# Design review: a helical minibinder against MsrB

The binder covered a loop-rich surface of peptide methionine sulfoxide reductase MsrB, an enzyme that repairs oxidized methionine. The site combined an aromatic centre, a hydrophobic loop, several arginines and an acidic edge. In the 86-residue starting design, helix 2 lay across the centre, while the N-terminal segment and helix 3 met the hydrophobic loop.

Target sequence: MTDSTKKIQKTEEEWQDELTSEQYRVTRMKGTERPFSGEYNDNKEEGIYRCVACGTPLFSSESKYDSGTGWPSFWEPVDADNVETEEDRMLFMRRTEVHCATCGAHQGHVFEDGPQPTGLRYCINSAALRFDPETGQK

Starting binder sequence: LMALIRAMTPQEVLDTIYVAIWVNISVYNRIQQRKAAIAAGRISEELAREFRRQIREFRVELASNIDVYRRLVRQYEEHLRAAANR

In silico complex, binder last:
């Protein structure tokens, strides 16, 4: 019986089998990819960015923008309920961590220096995402 | 502070350096946004005073964060030197 507070539960061995080493490090060990190295940093295609671990839709190309930081940046998720946040102070620095609400996969952090309409910058690791391009469905 | 940093693995230090960059960019940008709003002259004097207060607090925060960033970089360099000596 799965825990009713989590929608997807797998062993860490199962996650390691399904994810690349870098995907696992980022999503399960809260790693951060090197700037300007991520697959989606420069991606301009229309589509949906899904959680790499579980496929939950997290961000849309419609909210993606070039922040100049070297990481994919979004001003809102596709659905607020699909992400969760946790605030902490690491080494006295204030941070708001973002993770997939379905499986808990670490995604990145959110900041308040973003563009309108939200003023938010979701700074997200490409390794935590899988891009689903728009297929032309009507 | 240094005791916490010394306990970190090389990868943990590097990951934290990247997040520190994200945090520092955010604090810097929020300062600049408020300075621009004050300079444009299209906000109330009450709001302008509040923005000046926030800028002072952000500057203190940024200075502290830059110190943390520098310590992280120094620790990462020490990890690299230790690895080169193996």
């Amino acid at each position: 019986m799965t825990d009713s507070t989590k929608k997807i539960q797998k062993t860490e061995e199962e996650w390691q089998d399904e994810l690349t080493s870098e995907q696992y490090r980022v999503t399960r060990m809260k790693g951060t990819e090197r700037p300007f190295s991520g697959e989606y940093n420069d991606n301009k295609e229309e589509g949906i960015y899904r959680c790499v671990a579980c496929g939950t839709p997290l961000f849309s190309s419609e909210s993606k923008y070039d922040s100049g930081t070297g990481w994919p940046s979004f001003w809102e998720p596709v659905d607020a309920d699909n992400v969760e946040t946790e605030e902490d102070r690491m080494l006295f620095m204030r941070r708001t961590e973002v993770h997939c609400a379905t499986c808990g996969a670490h995604q990145g952090h959110v900041f308040e220096d973003g563009p309108q309409p939200t003023g938010l910058r979701y700074c997200i690791n490409s390794a935590a995402l899988r891009f689903d391009p728009e297929t032309g469905q009507k | 502070l240094m005791a916490l940093i010394r306990a970190m693995t090389p990868q943990e230090v590097l990951d934290t350096i990247y997040v520190a960059i994200w945090v520092n960019i955010s604090v810097y940008n929020r300062i600049q946004q408020r300075k621009a709003a004050i300079a444009a002259g299209r906000i109330s004097e009450e709001l302008a005073r509040e923005f000046r207060r926030q800028i002072r607090e952000f500057r203190v925060e940024l200075a502290s964060n830059i110190d943390v960033y520098r310590r992280l970089v120094r620790q990462y360099e020490e990890h690299l030197r230790a690895a080169a000596n193996r």

All structures and effects described here came from computational prediction, and real binding may differ. Each variant was compared with its parent, the best design up to that point. Residues belong to the binder unless identified as the target's.

## 1. I25Y and L72V

With I25Y and L72V, the modelled interface deteriorated. I25 on helix 2 had rested against target T69, but tyrosine found no stable partner. On helix 3, the shorter valine only grazed target L91, suggesting a loss of hydrophobic cover. W22 also traded target T32, G108 and H109 for T69.

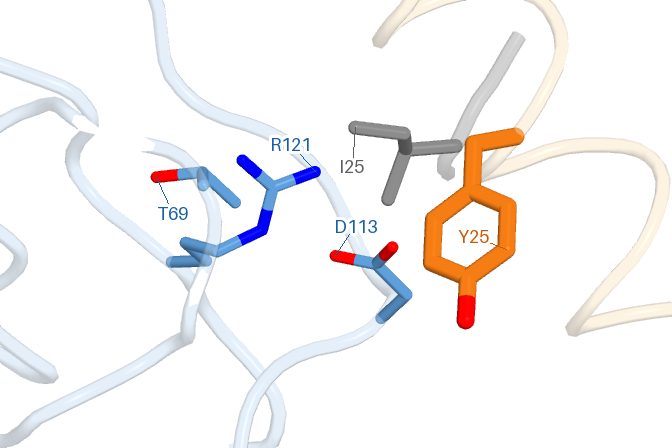
I25Y near target T69, D113 and R121, with the old side chain gray, the new one orange and target residues blue. Dashes in these pictures mark polar contacts in a single prediction; some don't hold up in repeat predictions, and the text doesn't count them.

## 2. Q11E and E61Q

The Q11E and E61Q variant scored below the parent. Q11 had touched target R25, yet glutamate made no lasting contact despite its complementary charge. Neutralizing E61 on helix 3 removed its salt bridge to target R94, so two peripheral links to arginines disappeared together.

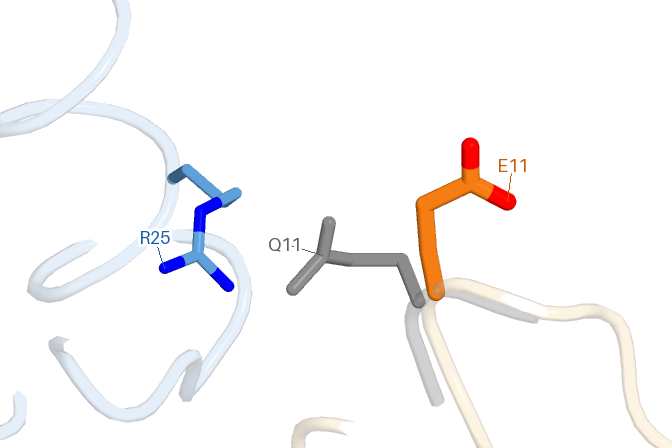
Q11E beside target R25.

## 3. V19F and Q33M

Combining V19F with Q33M was predicted to weaken binding greatly. V19 had sat against target R95 and H109, and Q33 had hydrogen-bonded to the backbone of target D113. The variant could not be placed reliably. Phenylalanine may have crowded the valine's site, and methionine lacks the amide for that bond.

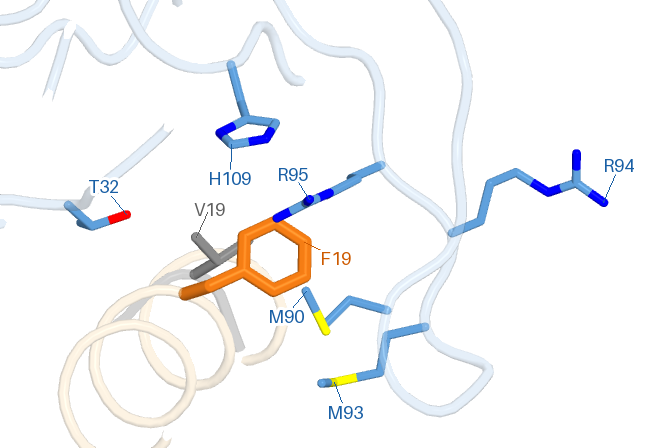
V19F among target T32, M93, R95 and H109.

## 4. R30K and E61Q

R30K with E61Q came out behind in the prediction. The parent's salt bridges, from R30 to target E112 and from E61 to target R94, both dwindled to glancing contacts. Lysine kept the positive charge, but in this pairing it did not reproduce arginine's interaction.

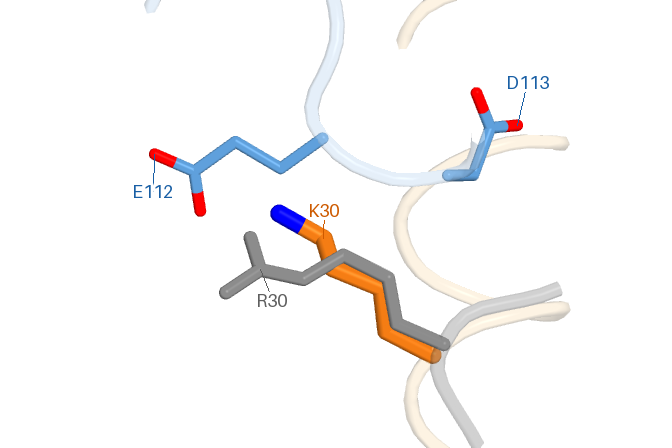
R30K beside target E112 and D113.

## 5. S26R and L72E

The modelled interface deteriorated sharply with S26R and L72E, leaving no dependable pose. S26 had fitted against target F111 and D113, where arginine probably needed too much room. Glutamate at position 72 would also have put a charge where leucine had covered target L91.

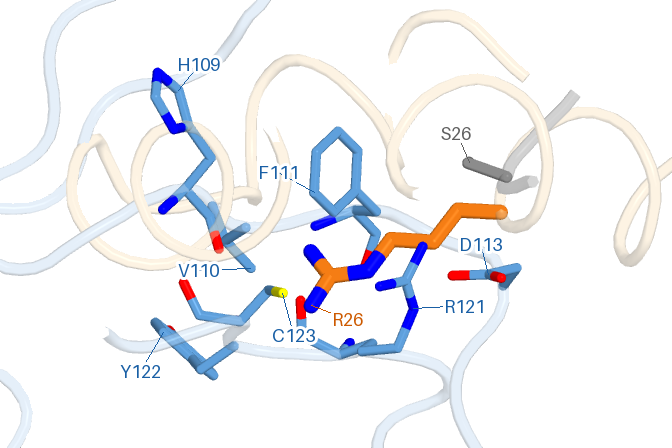
S26R laid onto the parent's pose, near target F111, D113 and R121.

## 6. D15K and A20Y

The variant carrying D15K and A20Y scored far below the parent. D15 had formed a salt bridge with target R25 and a hydrogen bond to the backbone of target T32, while A20 lay against target M93. The new arrangement was uncertain, but charge repulsion and crowding were both plausible causes.

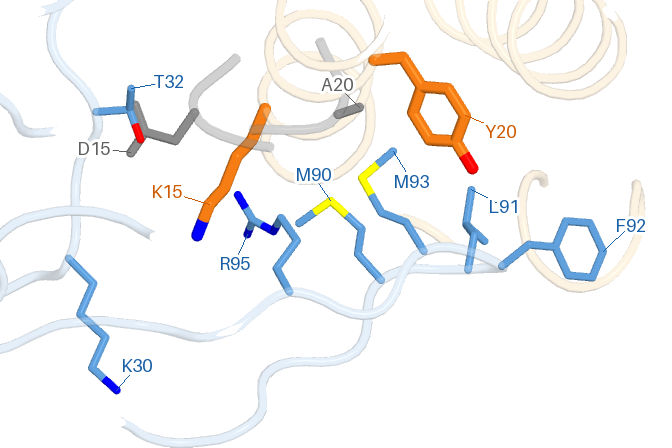
D15K and A20Y with target T32, M90, M93 and R95.

## 7. Q33D and L72G

Q33D and L72G together were predicted to weaken binding. Aspartate lost the hydrogen bond to the backbone of target D113, perhaps because it was shorter and faced an acidic loop. Glycine gave up the contact with target L91, although M8 newly reached that residue.

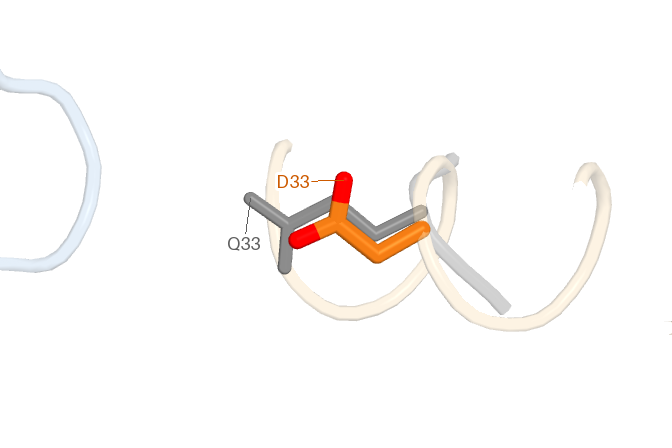
Q33D, with the parent laid onto the variant's pose and no target residue near enough to draw.

## 8. A20L and N29Y

Pairing A20L with N29Y put the variant far behind in the prediction, with no well-defined binding mode. N29 had hydrogen-bonded to target D113, a geometry that tyrosine was unlikely to match. Leucine may also have overfilled the space beside target M93.

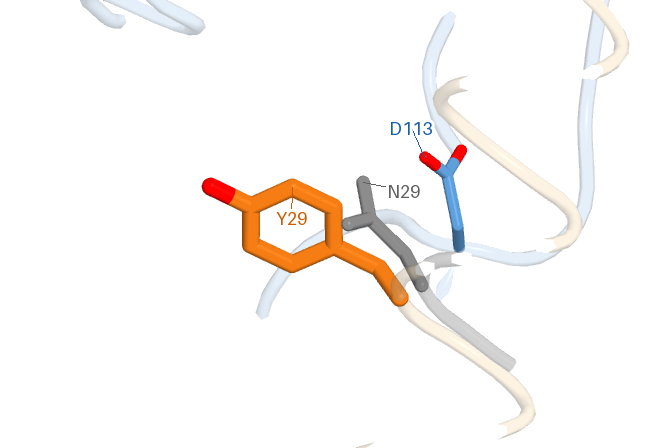
N29Y laid onto the parent's pose, beside target D113.

## 9. V19H and S26L

V19H and S26L made a much poorer predicted binder. Both enlarged small residues on the contact face of helix 2, one against target R95 and H109, the other against target F111 and D113. No trustworthy pose emerged, possibly because the helix could no longer sit close to the surface.

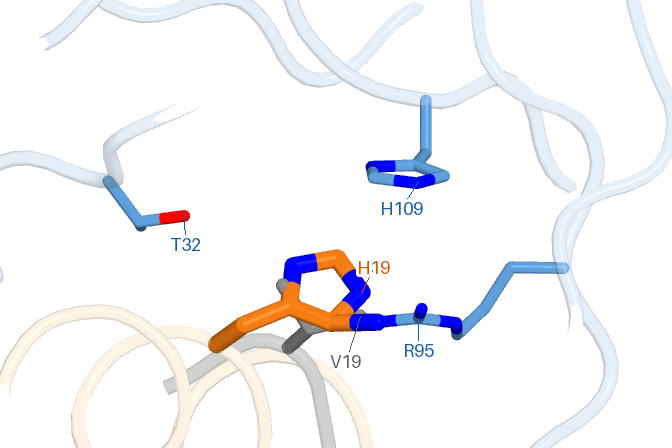
V19H among target T32, R95 and H109.

## 10. Y18T and R30H

With Y18T and R30H, predicted binding weakened severely and the binder's placement became uncertain. The Y18 ring had spanned target T32, E33, R34, P35 and W71, a surface that threonine could hardly cover. Histidine was also unlikely to preserve the salt bridge from R30 to target E112.

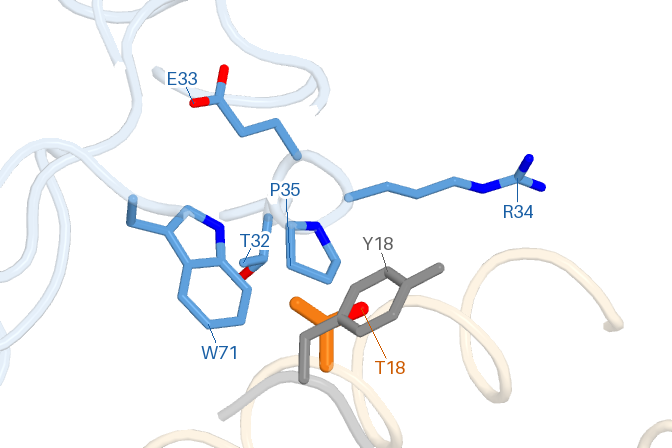
Y18T with target T32, E33, R34, P35 and W71.

## 11. Q11H and D15L

Q11H plus D15L scored far below the parent and gave no reliable complex. Both original residues had engaged target R25. Leucine could supply neither the aspartate's salt bridge nor its hydrogen bond to target T32, a likely cost, although the histidine may have contributed.

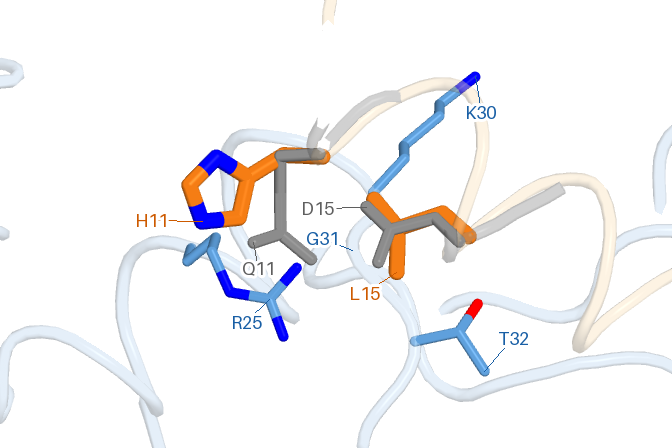
D15L and Q11H laid onto the parent's pose, near target R25, G31 and T32.

## 12. I25Y and N65F

I25Y, this time with N65F, came out behind in the prediction. Tyrosine kept the contact with target T69, reached target R121 and hydrogen-bonded to the backbone of target S67. On helix 3, phenylalanine met target M93 as asparagine had. These contacts did not explain the decline.

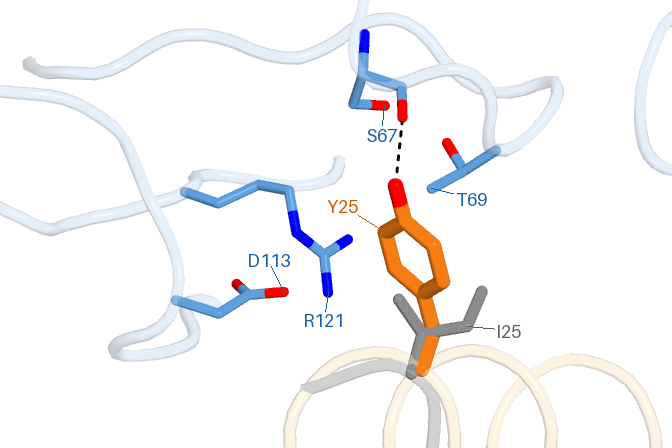
I25Y with target S67, T69, D113 and R121.

## 13. A20L and E61K

Introducing A20L and E61K made the modelled interface deteriorate greatly, and the pose was unresolved. Lysine reversed the charge that had paired with target R94. Leucine again added bulk beside target M93, consistent with limited room at position 20, though no variant tested that alone.

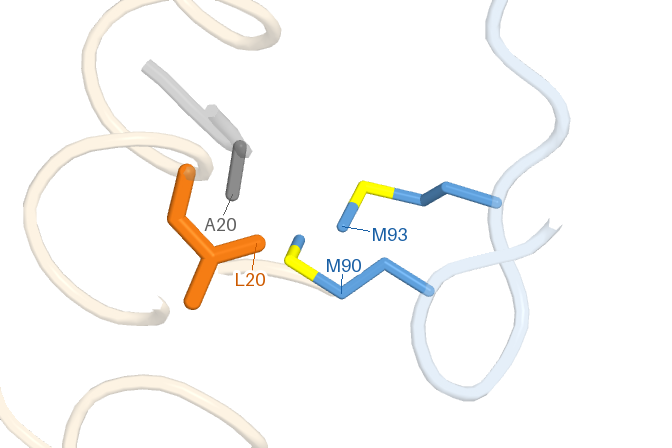
A20L beside target M90 and M93.

## 14. V23A and I25F

The V23A and I25F variant was a poorer predicted binder. V23 had leaned on the ring of target F111, which alanine scarcely reached. Phenylalanine kept the isoleucine's contact with target T69 but found no further partner, so the pair probably gave up hydrophobic contact without compensation.

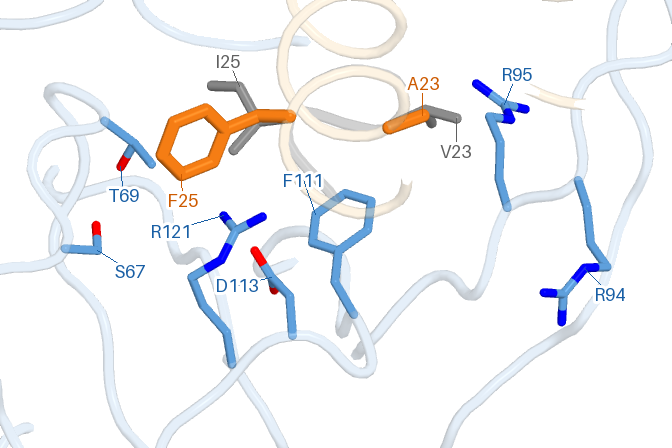
I25F and V23A with target T69, R95, F111 and R121.

## 15. L1M and L72S

L1M with L72S was predicted to weaken binding. The N-terminal leucine had touched target L91 and F92, whereas methionine held neither. Serine only brushed target L91, and L4 and I5 lost it too, suggesting that the hydrophobic cluster around this loop had loosened.

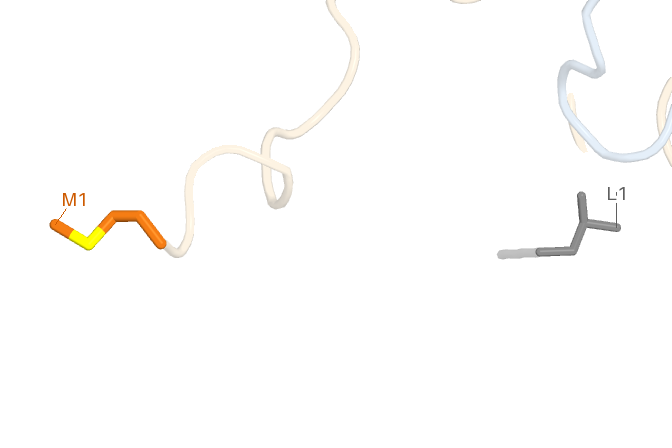
L1M, with the parent laid onto the variant's pose and no target residue within drawing range.

## 16. V19N and N29D

V19N and N29D came out far behind in the prediction, without a credible pose. Asparagine put a polar amide where valine had met target R95 and H109, which may have been costly to bury. Aspartate probably turned the hydrogen bond with target D113 into repulsion between carboxylates.

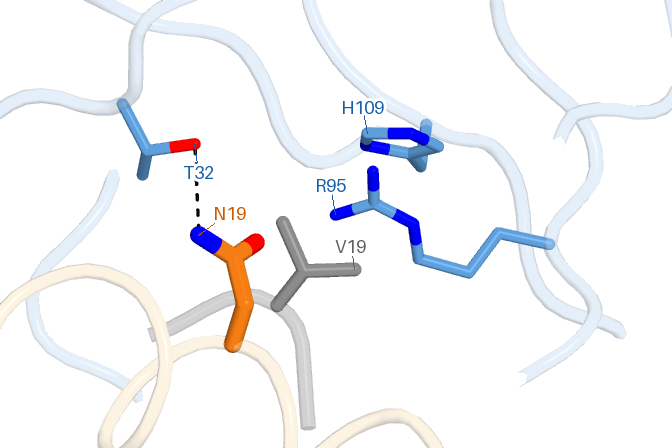
V19N among target T32, R95 and H109.

## 17. S26G and R30Q

With S26G and R30Q, the modelled interface improved. Glycine lost the serine's contact with target F111 and only skimmed target D113 and R121. Glutamine stayed against target E112 and D113 without the salt bridge. Elsewhere, T16 gained target M90 and V19 gained target T32, so removing the serine side chain may have let helix 2 settle differently. Both substitutions were carried forward.

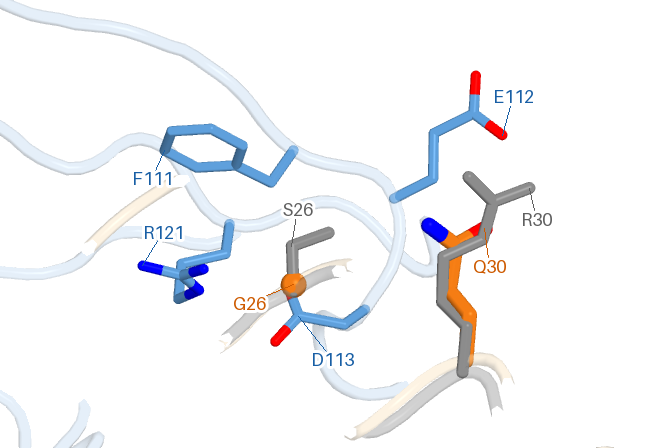
R30Q and S26G with target F111, E112, D113 and R121.

## 18. W22A and Q33R

The W22A and Q33R variant scored far above its parent. Alanine gave up the tryptophan's contacts with target T32, G108, H109 and C123, but kept target W71 and F111 and its own backbone hydrogen bond to target R121. Arginine retained the bond to the backbone of target D113 and added one to that of G114.

I21 also reached target W71, while D15 lost target T32 and Q30 lost target D113. Less central crowding, a positive charge beside the acidic loop, or both could explain the gain. This variant became the parent.

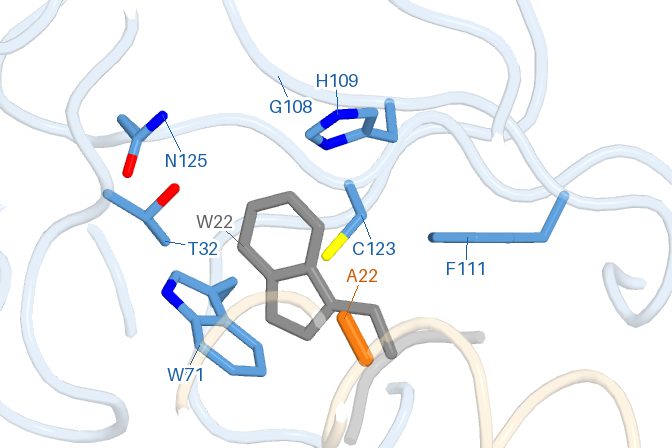
W22A among target T32, W71, H109, F111 and C123.

## 19. I25V and Q30Y

I25V and Q30Y produced a much poorer predicted binder. Valine still touched target T69, tyrosine met target D113 where glutamine had met E112, and T16 lost target M90. These modest shifts did not account for so large a decline.

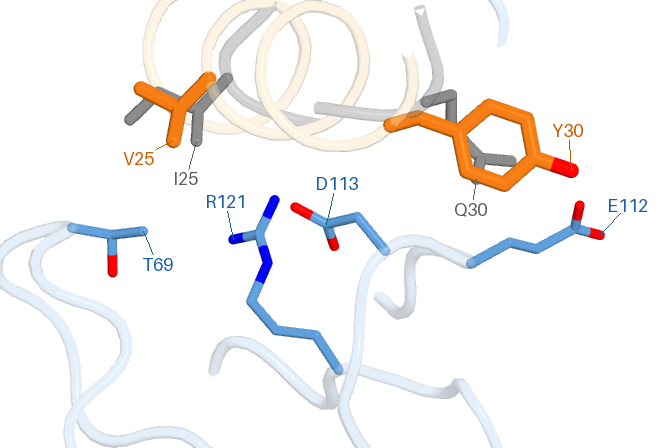
I25V and Q30Y with target T69, E112, D113 and R121.

## The final design and what the predictions favored

The best design came from variant 18 and carried W22A, S26G, R30Q and Q33R. It came out far ahead of the starting design in the prediction, with a confidently modelled interface.

Final binder sequence: LMALIRAMTPQEVLDTIYVAIAVNIGVYNQIQRRKAAIAAGRISEELAREFRRQIREFRVELASNIDVYRRLVRQYEEHLRAAANR

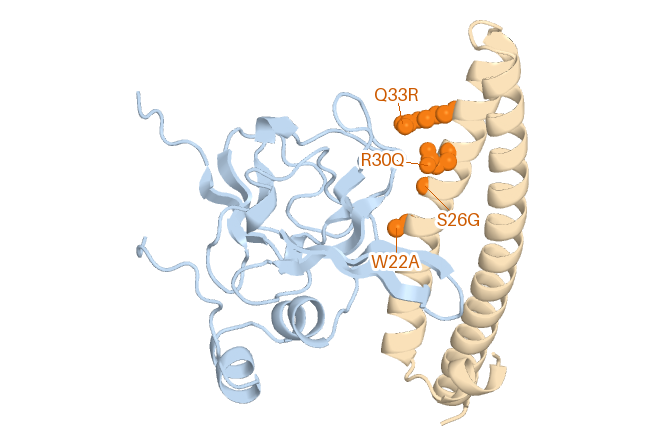
The final complex, with the target pale blue, the binder pale orange and side chains that differ from the start as orange spheres.

Because substitutions came in pairs, preferences at single positions remained inferences. The predictions favored compact residues along the middle of helix 2: V19 at target T32 and H109, A20 at target M93, A22 and V23 at target F111, and glycine at 26. Beside them, Y18 supplied a broad aromatic contact, I21 met target W71 and I25 met target T69. L1, L4, I5, V68 and L72 provided aliphatic cover for target L91.

Around this core, the predictions favored acidic D15 and E61 opposite target R25 and R94, respectively, and neutral or positive hydrogen-bond donors (N29, Q30 and R33) along the target's acidic loop. They disfavored variants with added bulk at 19, 20 or 26, aromatic rings at 25 or 30, aspartate at 29 or 33, loss of the acid at 15 or 61, or a smaller or charged residue at 72.